Target, the UPF0102 protein Noca_3248 from Nocardioides sp.: MTSSAAAAIKQALGAYGETLAARHLVGQGMVLLERNWRCEAGEIDLVLRDGDVLVVCEVKTRSSLRYGTPHEAVTDIKVARLRRLASRWVQDRGVAVRDIRIDLVGIVRPRRGSSVVDHVRGIG

Starting design, a 68-residue minibinder: MEELKRKLLKLMRKIGKKVFYKFFAEEGEEVDEEDYDNFLNEEEKKDFVDSLNEELLKKAIEIYMENQ

Backbone model:
Amino acid sequence: MTSSAAAAIKQALGAYGETLAARHLVGQGMVLLERNWRCEAGEIDLVLRDGDVLVVCEVKTRSSLRYGTPHEAVTDIKVARLRRLASRWVQDRGVAVRDIRIDLVGIVRPRRGSSVVDHVRGIG
Amino acid sequence: MEELKRKLLKLMRKIGKKVFYKFFAEEGEEVDEEDYDNFLNEEEKKDFVDSLNEELLKKAIEIYMENQ
Repeated sequence: MTSSAAAAIKQALGAYGETLAARHLVGQGMVLLERNWRCEAGEIDLVLRDGDVLVVCEVKTRSSLRYGTPHEAVTDIKVARLRRLASRWVQDRGVAVRDIRIDLVGIVRPRRGSSVVDHVRGIG
Repeated sequence: MEELKRKLLKLMRKIGKKVFYKFFAEEGEEVDEEDYDNFLNEEEKKDFVDSLNEELLKKAIEIYMENQ
């Protein structure tokens, strides 16, 4: 298997995970505003509105539960970066928000069975 | 775009399990075909296909065709 093929499969799995995450979050009453937003400082997987609160959500997709829980993969440094990106998004879009919340959604697609959605609200 | 989605879905129904056990292995992990049931059910296959942009659709189709 070539490294290019492996990269494409991982990208496709990531896109699928983001779709499942967005569906979950919208099902919780949020409104999806943007997906895969990028600027020179980085990227945000999902941007949503939960009432007057802007939610920036990081999506982690993996094929096995043995890699630990999704929140174990997110550090204070990553949370701070996501908050900076969220502020940049707000500035760029000119949207008024009351607060910014960072959420994490883990999607585990096991080799057998259905995908598992693990949503951690307010990790930073 | 709909033609690409339809083509990929057809390929996934035909050879999806085979492709996934070749690609889902972690580095150095051997893949046992018996580890996979139905990698994606029909609803999940549609969701997967619908999640891909045109670039990824073309790449995924190429991978599946190479493993046909």

The site centers on the target's N-terminal helix, where alanines, Ile9, Leu13 and Tyr16 form a largely nonpolar surface, with Thr19 and Arg23 further along. Target Arg109 and Arg111 add a positively charged flank. Nothing here has been assayed: all structures and effects on binding are model predictions. Each step is compared with the working design, the best so far.

Problem: Identify the impact of F24L on the predicted binding strength of the starting design.

Solution: Predicted binding strength is essentially unaffected, so the mutation is not kept. Phe24, in binder helix 1, rests on target Leu13, whereas leucine only grazes target Ser63. The binder shifts, losing a salt bridge to target Arg66, but its Phe20 takes over the Leu13 contact, which may compensate.

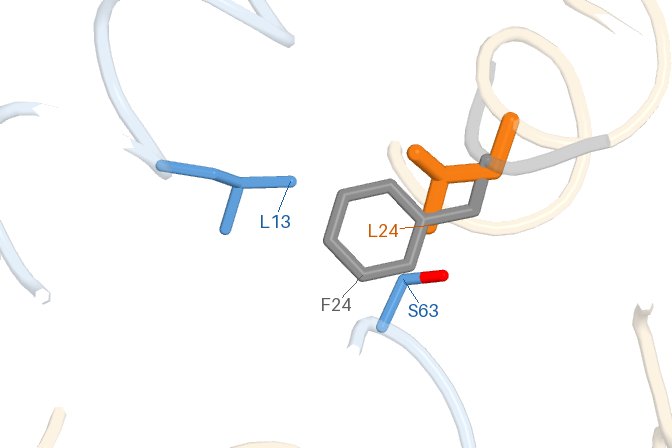
F24L near target Leu13 and Ser63, with the old binder laid onto the new pose, the old side chain gray, the new one orange and target residues blue. In every panel, a dashed line is a polar contact in that particular model; the discussion ignores those that don't recur across predictions.

Problem: Is F23A predicted to be a help, a hindrance, or neither for binding?

Solution: A hindrance, by prediction. Phe23 in binder helix 1 covers target Met1 and Ile9, and with alanine the model finds no reliable pose. This version of the binder seems to depend on the ring's packing.

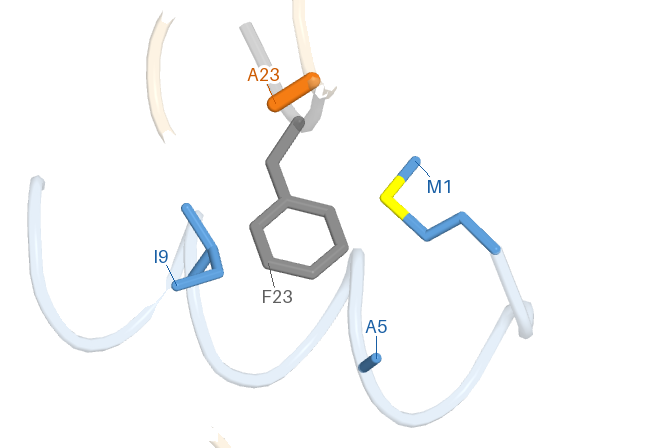
F23A laid onto the earlier pose, with target Met1, Ala5 and Ile9.

Problem: What is the expected affinity change for the I63F variant?

Solution: A decrease is expected. Ile63 in binder helix 4 fits against target Ala5 and Ile9, while the variant cannot be placed with confidence. A rigid ring may be too bulky so near the target helix.

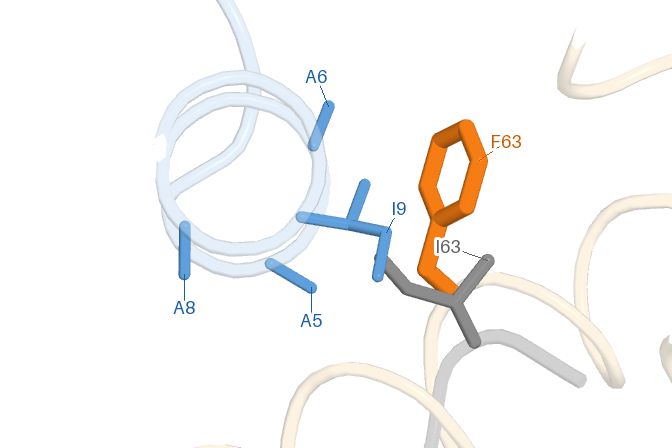
I63F with target Ala5, Ala6, Ala8 and Ile9.

Problem: Evaluate the effect of F24H on modelled affinity.

Solution: Modelled affinity decreases. The binder loses the phenylalanine that meets target Leu13, and its pose becomes uncertain. Since leucine is tolerated here, histidine's polarity is a likelier cause than its smaller size.

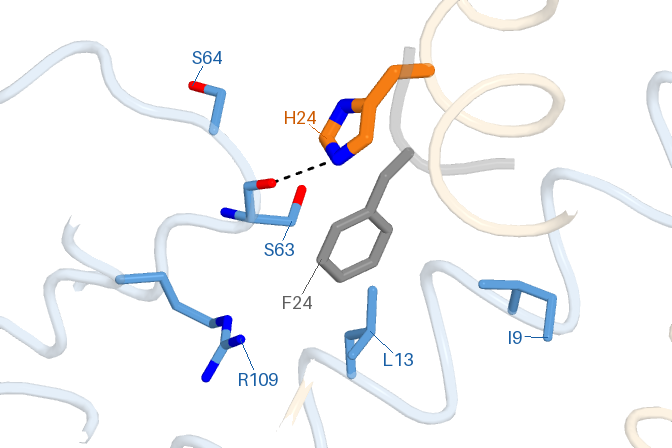
F24H with target Ile9, Leu13, Ser63, Ser64 and Arg109.

Problem: Identify the impact of I63K on computed binding strength.

Solution: Computed binding strength decreases, and no dependable pose emerges. Lysine brings a charge to where binder Ile63 meets target Ala5 and Ile9, and neither could repay the cost of stripping away its water.

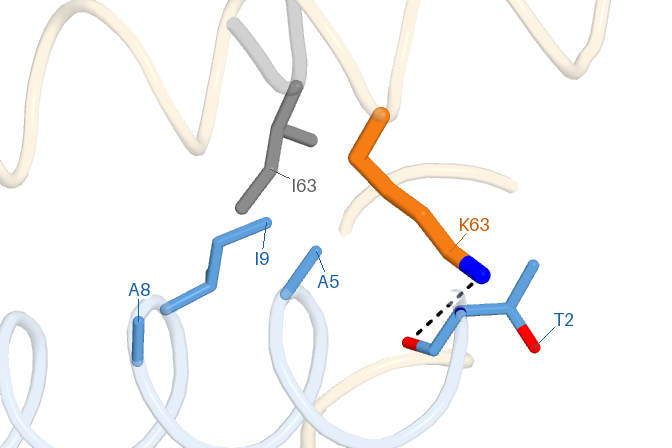
I63K with target Thr2, Ala5, Ala8 and Ile9.

Problem: What is your verdict on K17G for predicted binding: help, hindrance, or neither?

Solution: A predicted help, and K17G enters the working design. Neither lysine nor glycine at this helix 1 position holds a lasting contact with the target. Nearby, binder Phe23 picks up target Ala5, and binder Phe24 reaches target Ile9. The helix may settle differently, but the contacts offer no direct explanation.

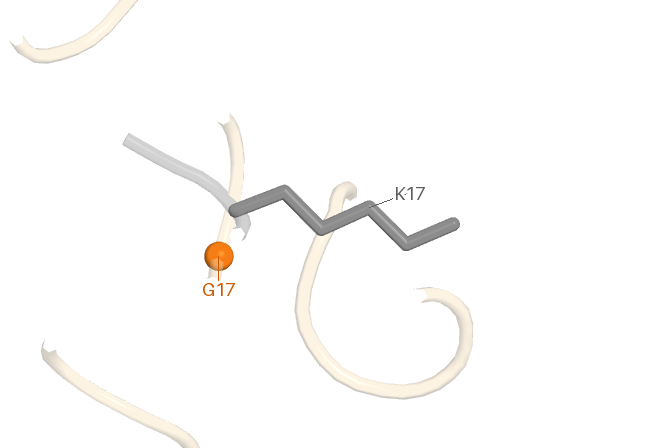
K17G, with no target residue close enough to be drawn.

Problem: What affinity change is expected from S51T?

Solution: A large predicted decrease. Ser51 in binder helix 3 lies against target Ala15 and Tyr16 and hydrogen-bonds to target Thr19. Threonine keeps a hydroxyl, yet the variant has no convincing pose. Its extra methyl may crowd this close approach, and branching near the backbone also suits helices poorly.

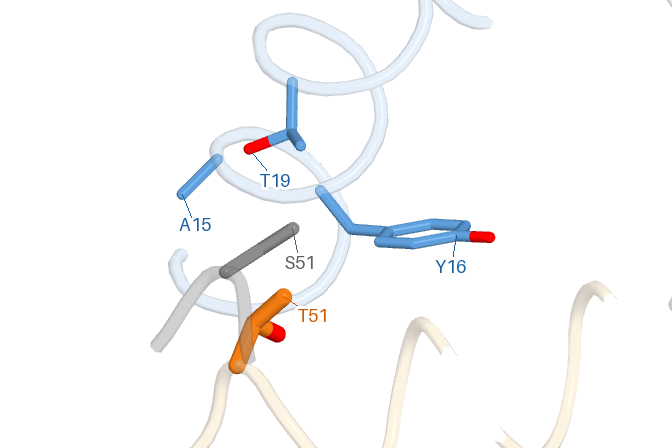
S51T with target Ala15, Tyr16 and Thr19.

Problem: Evaluate the effect of F23A on predicted affinity, now that the binder carries Gly17.

Solution: Predicted affinity increases, and the mutation is kept. Alanine gives up the ring's contact with target Ala5 but retains Ala6 and Ile9. Binder Glu26 now meets target Thr2, Ser3 and Ala6, while binder Phe24 leaves Ile9. Only K17G separates this from step 2, so the glycine may permit a seating of helix 1 that suits a small side chain.

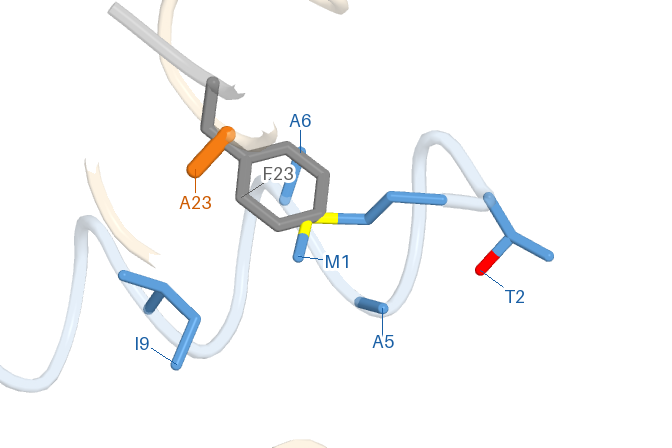
F23A with target Met1, Thr2, Ala5, Ala6 and Ile9.

Problem: Identify the combined impact of F24L, F39Y, D47E and Y64F on modelled binding strength.

Solution: Modelled binding strength increases, and all four are carried forward. In a binder loop, Tyr39 keeps phenylalanine's contacts with target Leu13 and Arg109, adds Pro110 and Arg111, and makes a backbone hydrogen bond to Arg109. Target Arg111 also gains a salt bridge from binder Glu29 and packing from binder Val31, though binder Glu26 loses its recent contacts.

The other mutations alter less. Binder Leu24 still meets target Lys10 and Leu13, binder Glu47 preserves the packing on target Tyr16 and the salt bridge to Arg23, and binder Phe64 still only brushes target Ile9. Fuller coverage around Arg111 is a plausible cause, but no single mutation can take the credit.

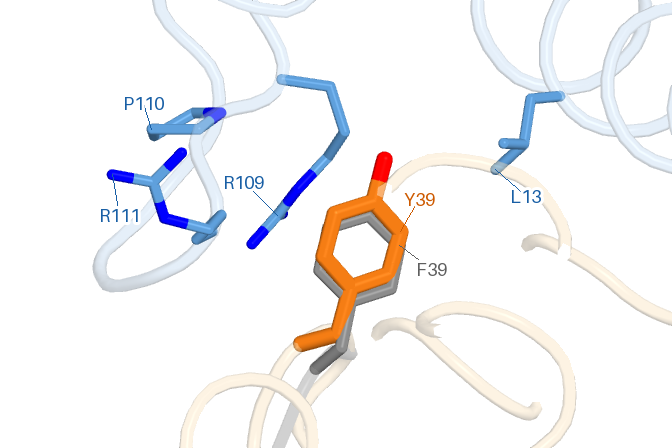
F39Y with target Leu13, Arg109, Pro110 and Arg111.

Problem: Would A23L help predicted binding, hinder it, or do neither?

Solution: It is predicted to hinder greatly. Leucine touches the same target residues as alanine, Met1, Ala6 and Ile9, but the binder moves. Despite some new contacts elsewhere, its Val19 and Phe20 leave target Ile9, and its Glu29 loses target Arg111. The larger side chain probably pushes helix 1 out of its present seat.

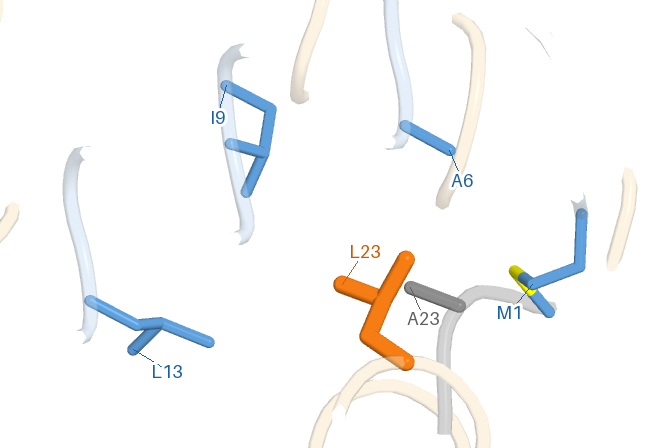
A23L with target Met1, Ala6, Ile9 and Leu13.

Problem: What is the expected affinity change for F64I?

Solution: A steep decrease is expected. Phe64 in binder helix 4 scarcely reaches target Ile9, so its contacts do not explain why the variant lacks a reliable pose. An aromatic ring, whether tyrosine or phenylalanine, may support the binder's own fold.

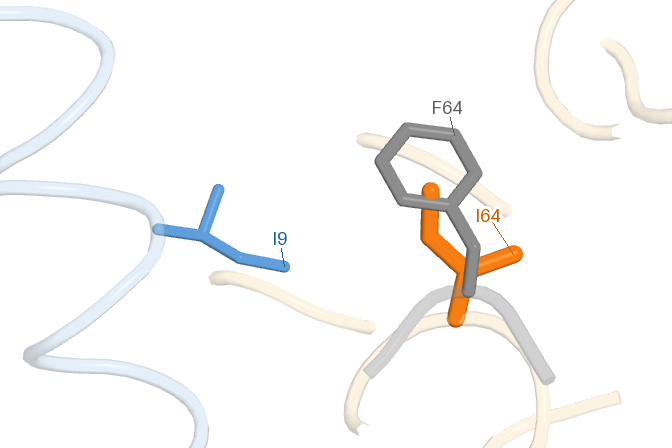
F64I with target Ile9.

Problem: Evaluate the effect of L40I on computed affinity.

Solution: Computed affinity falls sharply. Leu40, in a binder loop, leans on target Arg109, and isoleucine leaves the placement unresolved. The two are equal in size, so branching next to the backbone may distort the loop.

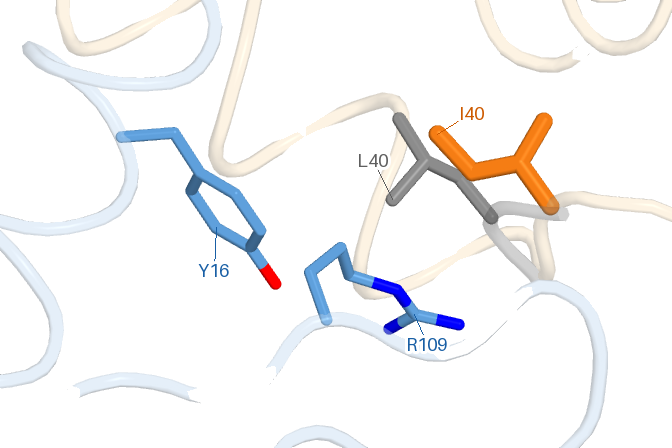
L40I laid onto the earlier pose, with target Tyr16 and Arg109.

Problem: Identify the joint impact of V19I, K22F, Y39E and E47F on predicted binding strength.

Solution: Predicted binding strength drops greatly, with no trustworthy pose. In the working design, Val19 and Lys22 of helix 1 touch target Ile9 and Met1, respectively. Y39E removes the ring spanning target Leu13 and the Arg109 to Arg111 segment, while E47F removes the charge paired with target Arg23. Either loss could matter, but the four effects cannot be separated.

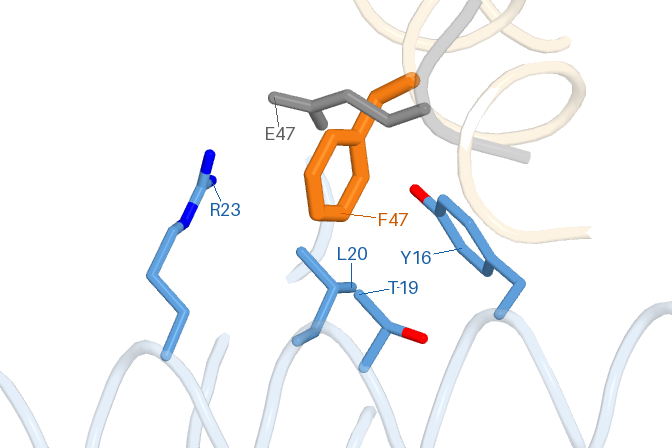
E47F with target Tyr16, Thr19, Leu20 and Arg23.

Problem: Are F20N, E29D, S51A and L56F together a help, a hindrance, or neither for modelled binding?

Solution: A major hindrance in the model, which cannot settle on a pose. F20N puts a polar group where the binder covers target Ile9 and Leu13, and E29D shortens its reach toward target Arg111. S51A deletes the hydroxyl bonded to target Thr19, and L56F adds bulk against target Gln11. Any of these may contribute.

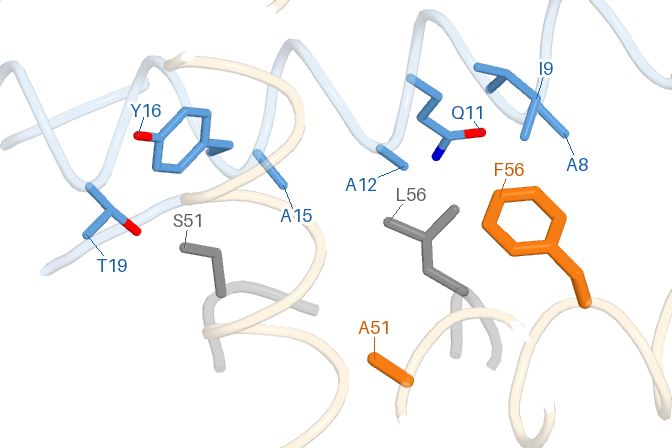
S51A and L56F laid onto the earlier pose, with target residues including Gln11, Ala12, Tyr16 and Thr19.

Problem: What change in affinity is expected for A23G?

Solution: A large decrease is predicted. Alanine nestles against target Met1, Ala6 and Ile9, which glycine only skims, and binder Leu24 trades target Lys10 for Ser63. Losing the methyl probably leaves a gap and may also loosen helix 1.

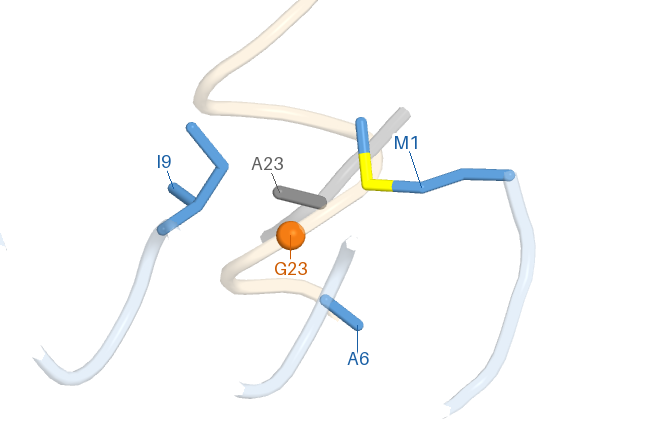
A23G with target Met1, Ala6 and Ile9.

Problem: Evaluate the combined effect of Y39F, L40F, K58E and I63A on predicted affinity.

Solution: Predicted affinity decreases. Binder Phe39 keeps target Leu13 and the backbone hydrogen bond but loses tyrosine's packing along target Arg109 to Arg111. Binder Val31 and Tyr36 also leave Arg111. Binder Phe40 retains target Arg109 and adds Leu13 and Tyr16. In binder helix 4, Ala63 still meets target Ala5 and Ile9, and position 58 has no stable contact either way. Thinner coverage of Arg111 may outweigh the gains, though no mutation is isolated.

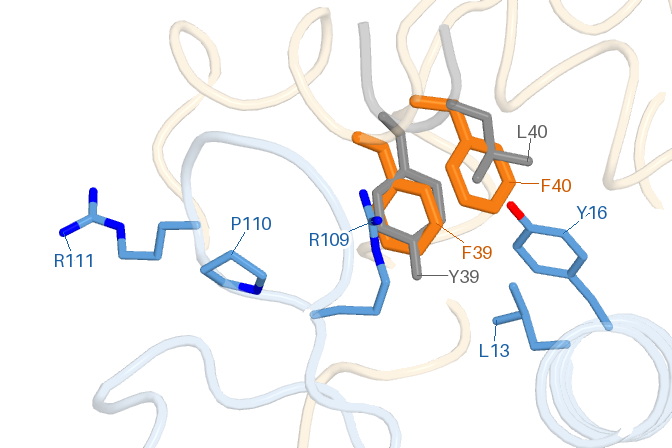
Y39F and L40F with target Leu13, Tyr16, Arg109, Pro110 and Arg111.

The best design overall is the working design from step 9, predicted to bind far better than the start. It carries K17G, F23A, F24L, F39Y, D47E and Y64F.

Final sequence: MEELKRKLLKLMRKIGGKVFYKALAEEGEEVDEEDYDNYLNEEEKKEFVDSLNEELLKKAIEIFMENQ

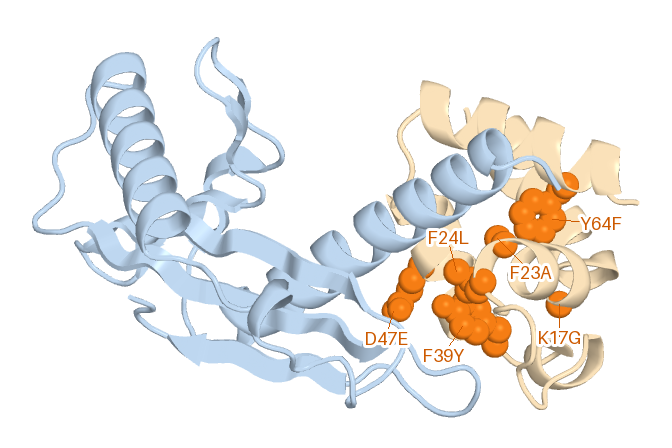
The whole final complex, with the target pale blue, the binder pale orange and side chains that differ from the start as orange spheres.

The predictions favor a binder that lays closely fitted nonpolar side chains along the target's N-terminal helix. Binder Val19, Phe20, Phe48 and Ile63 supply much of this surface, with leucine or phenylalanine at 24. Once Gly17 is present, alanine is the preferred size at binder position 23. Further along, the favored binder offers the small hydroxyl of Ser51 to target Thr19 and an acid at 47 to target Arg23. Its Tyr39 and Leu40 cover the arginine flank, where its Glu44 and Glu29 pair with target Arg109 and Arg111.

The same predictions argue against histidine at binder position 24, glycine or leucine at 23, and a ring or positive charge at 63. They also disfavor branching next to the backbone at 40, 51 and 64, the last of which is best left aromatic even though it hardly meets the target.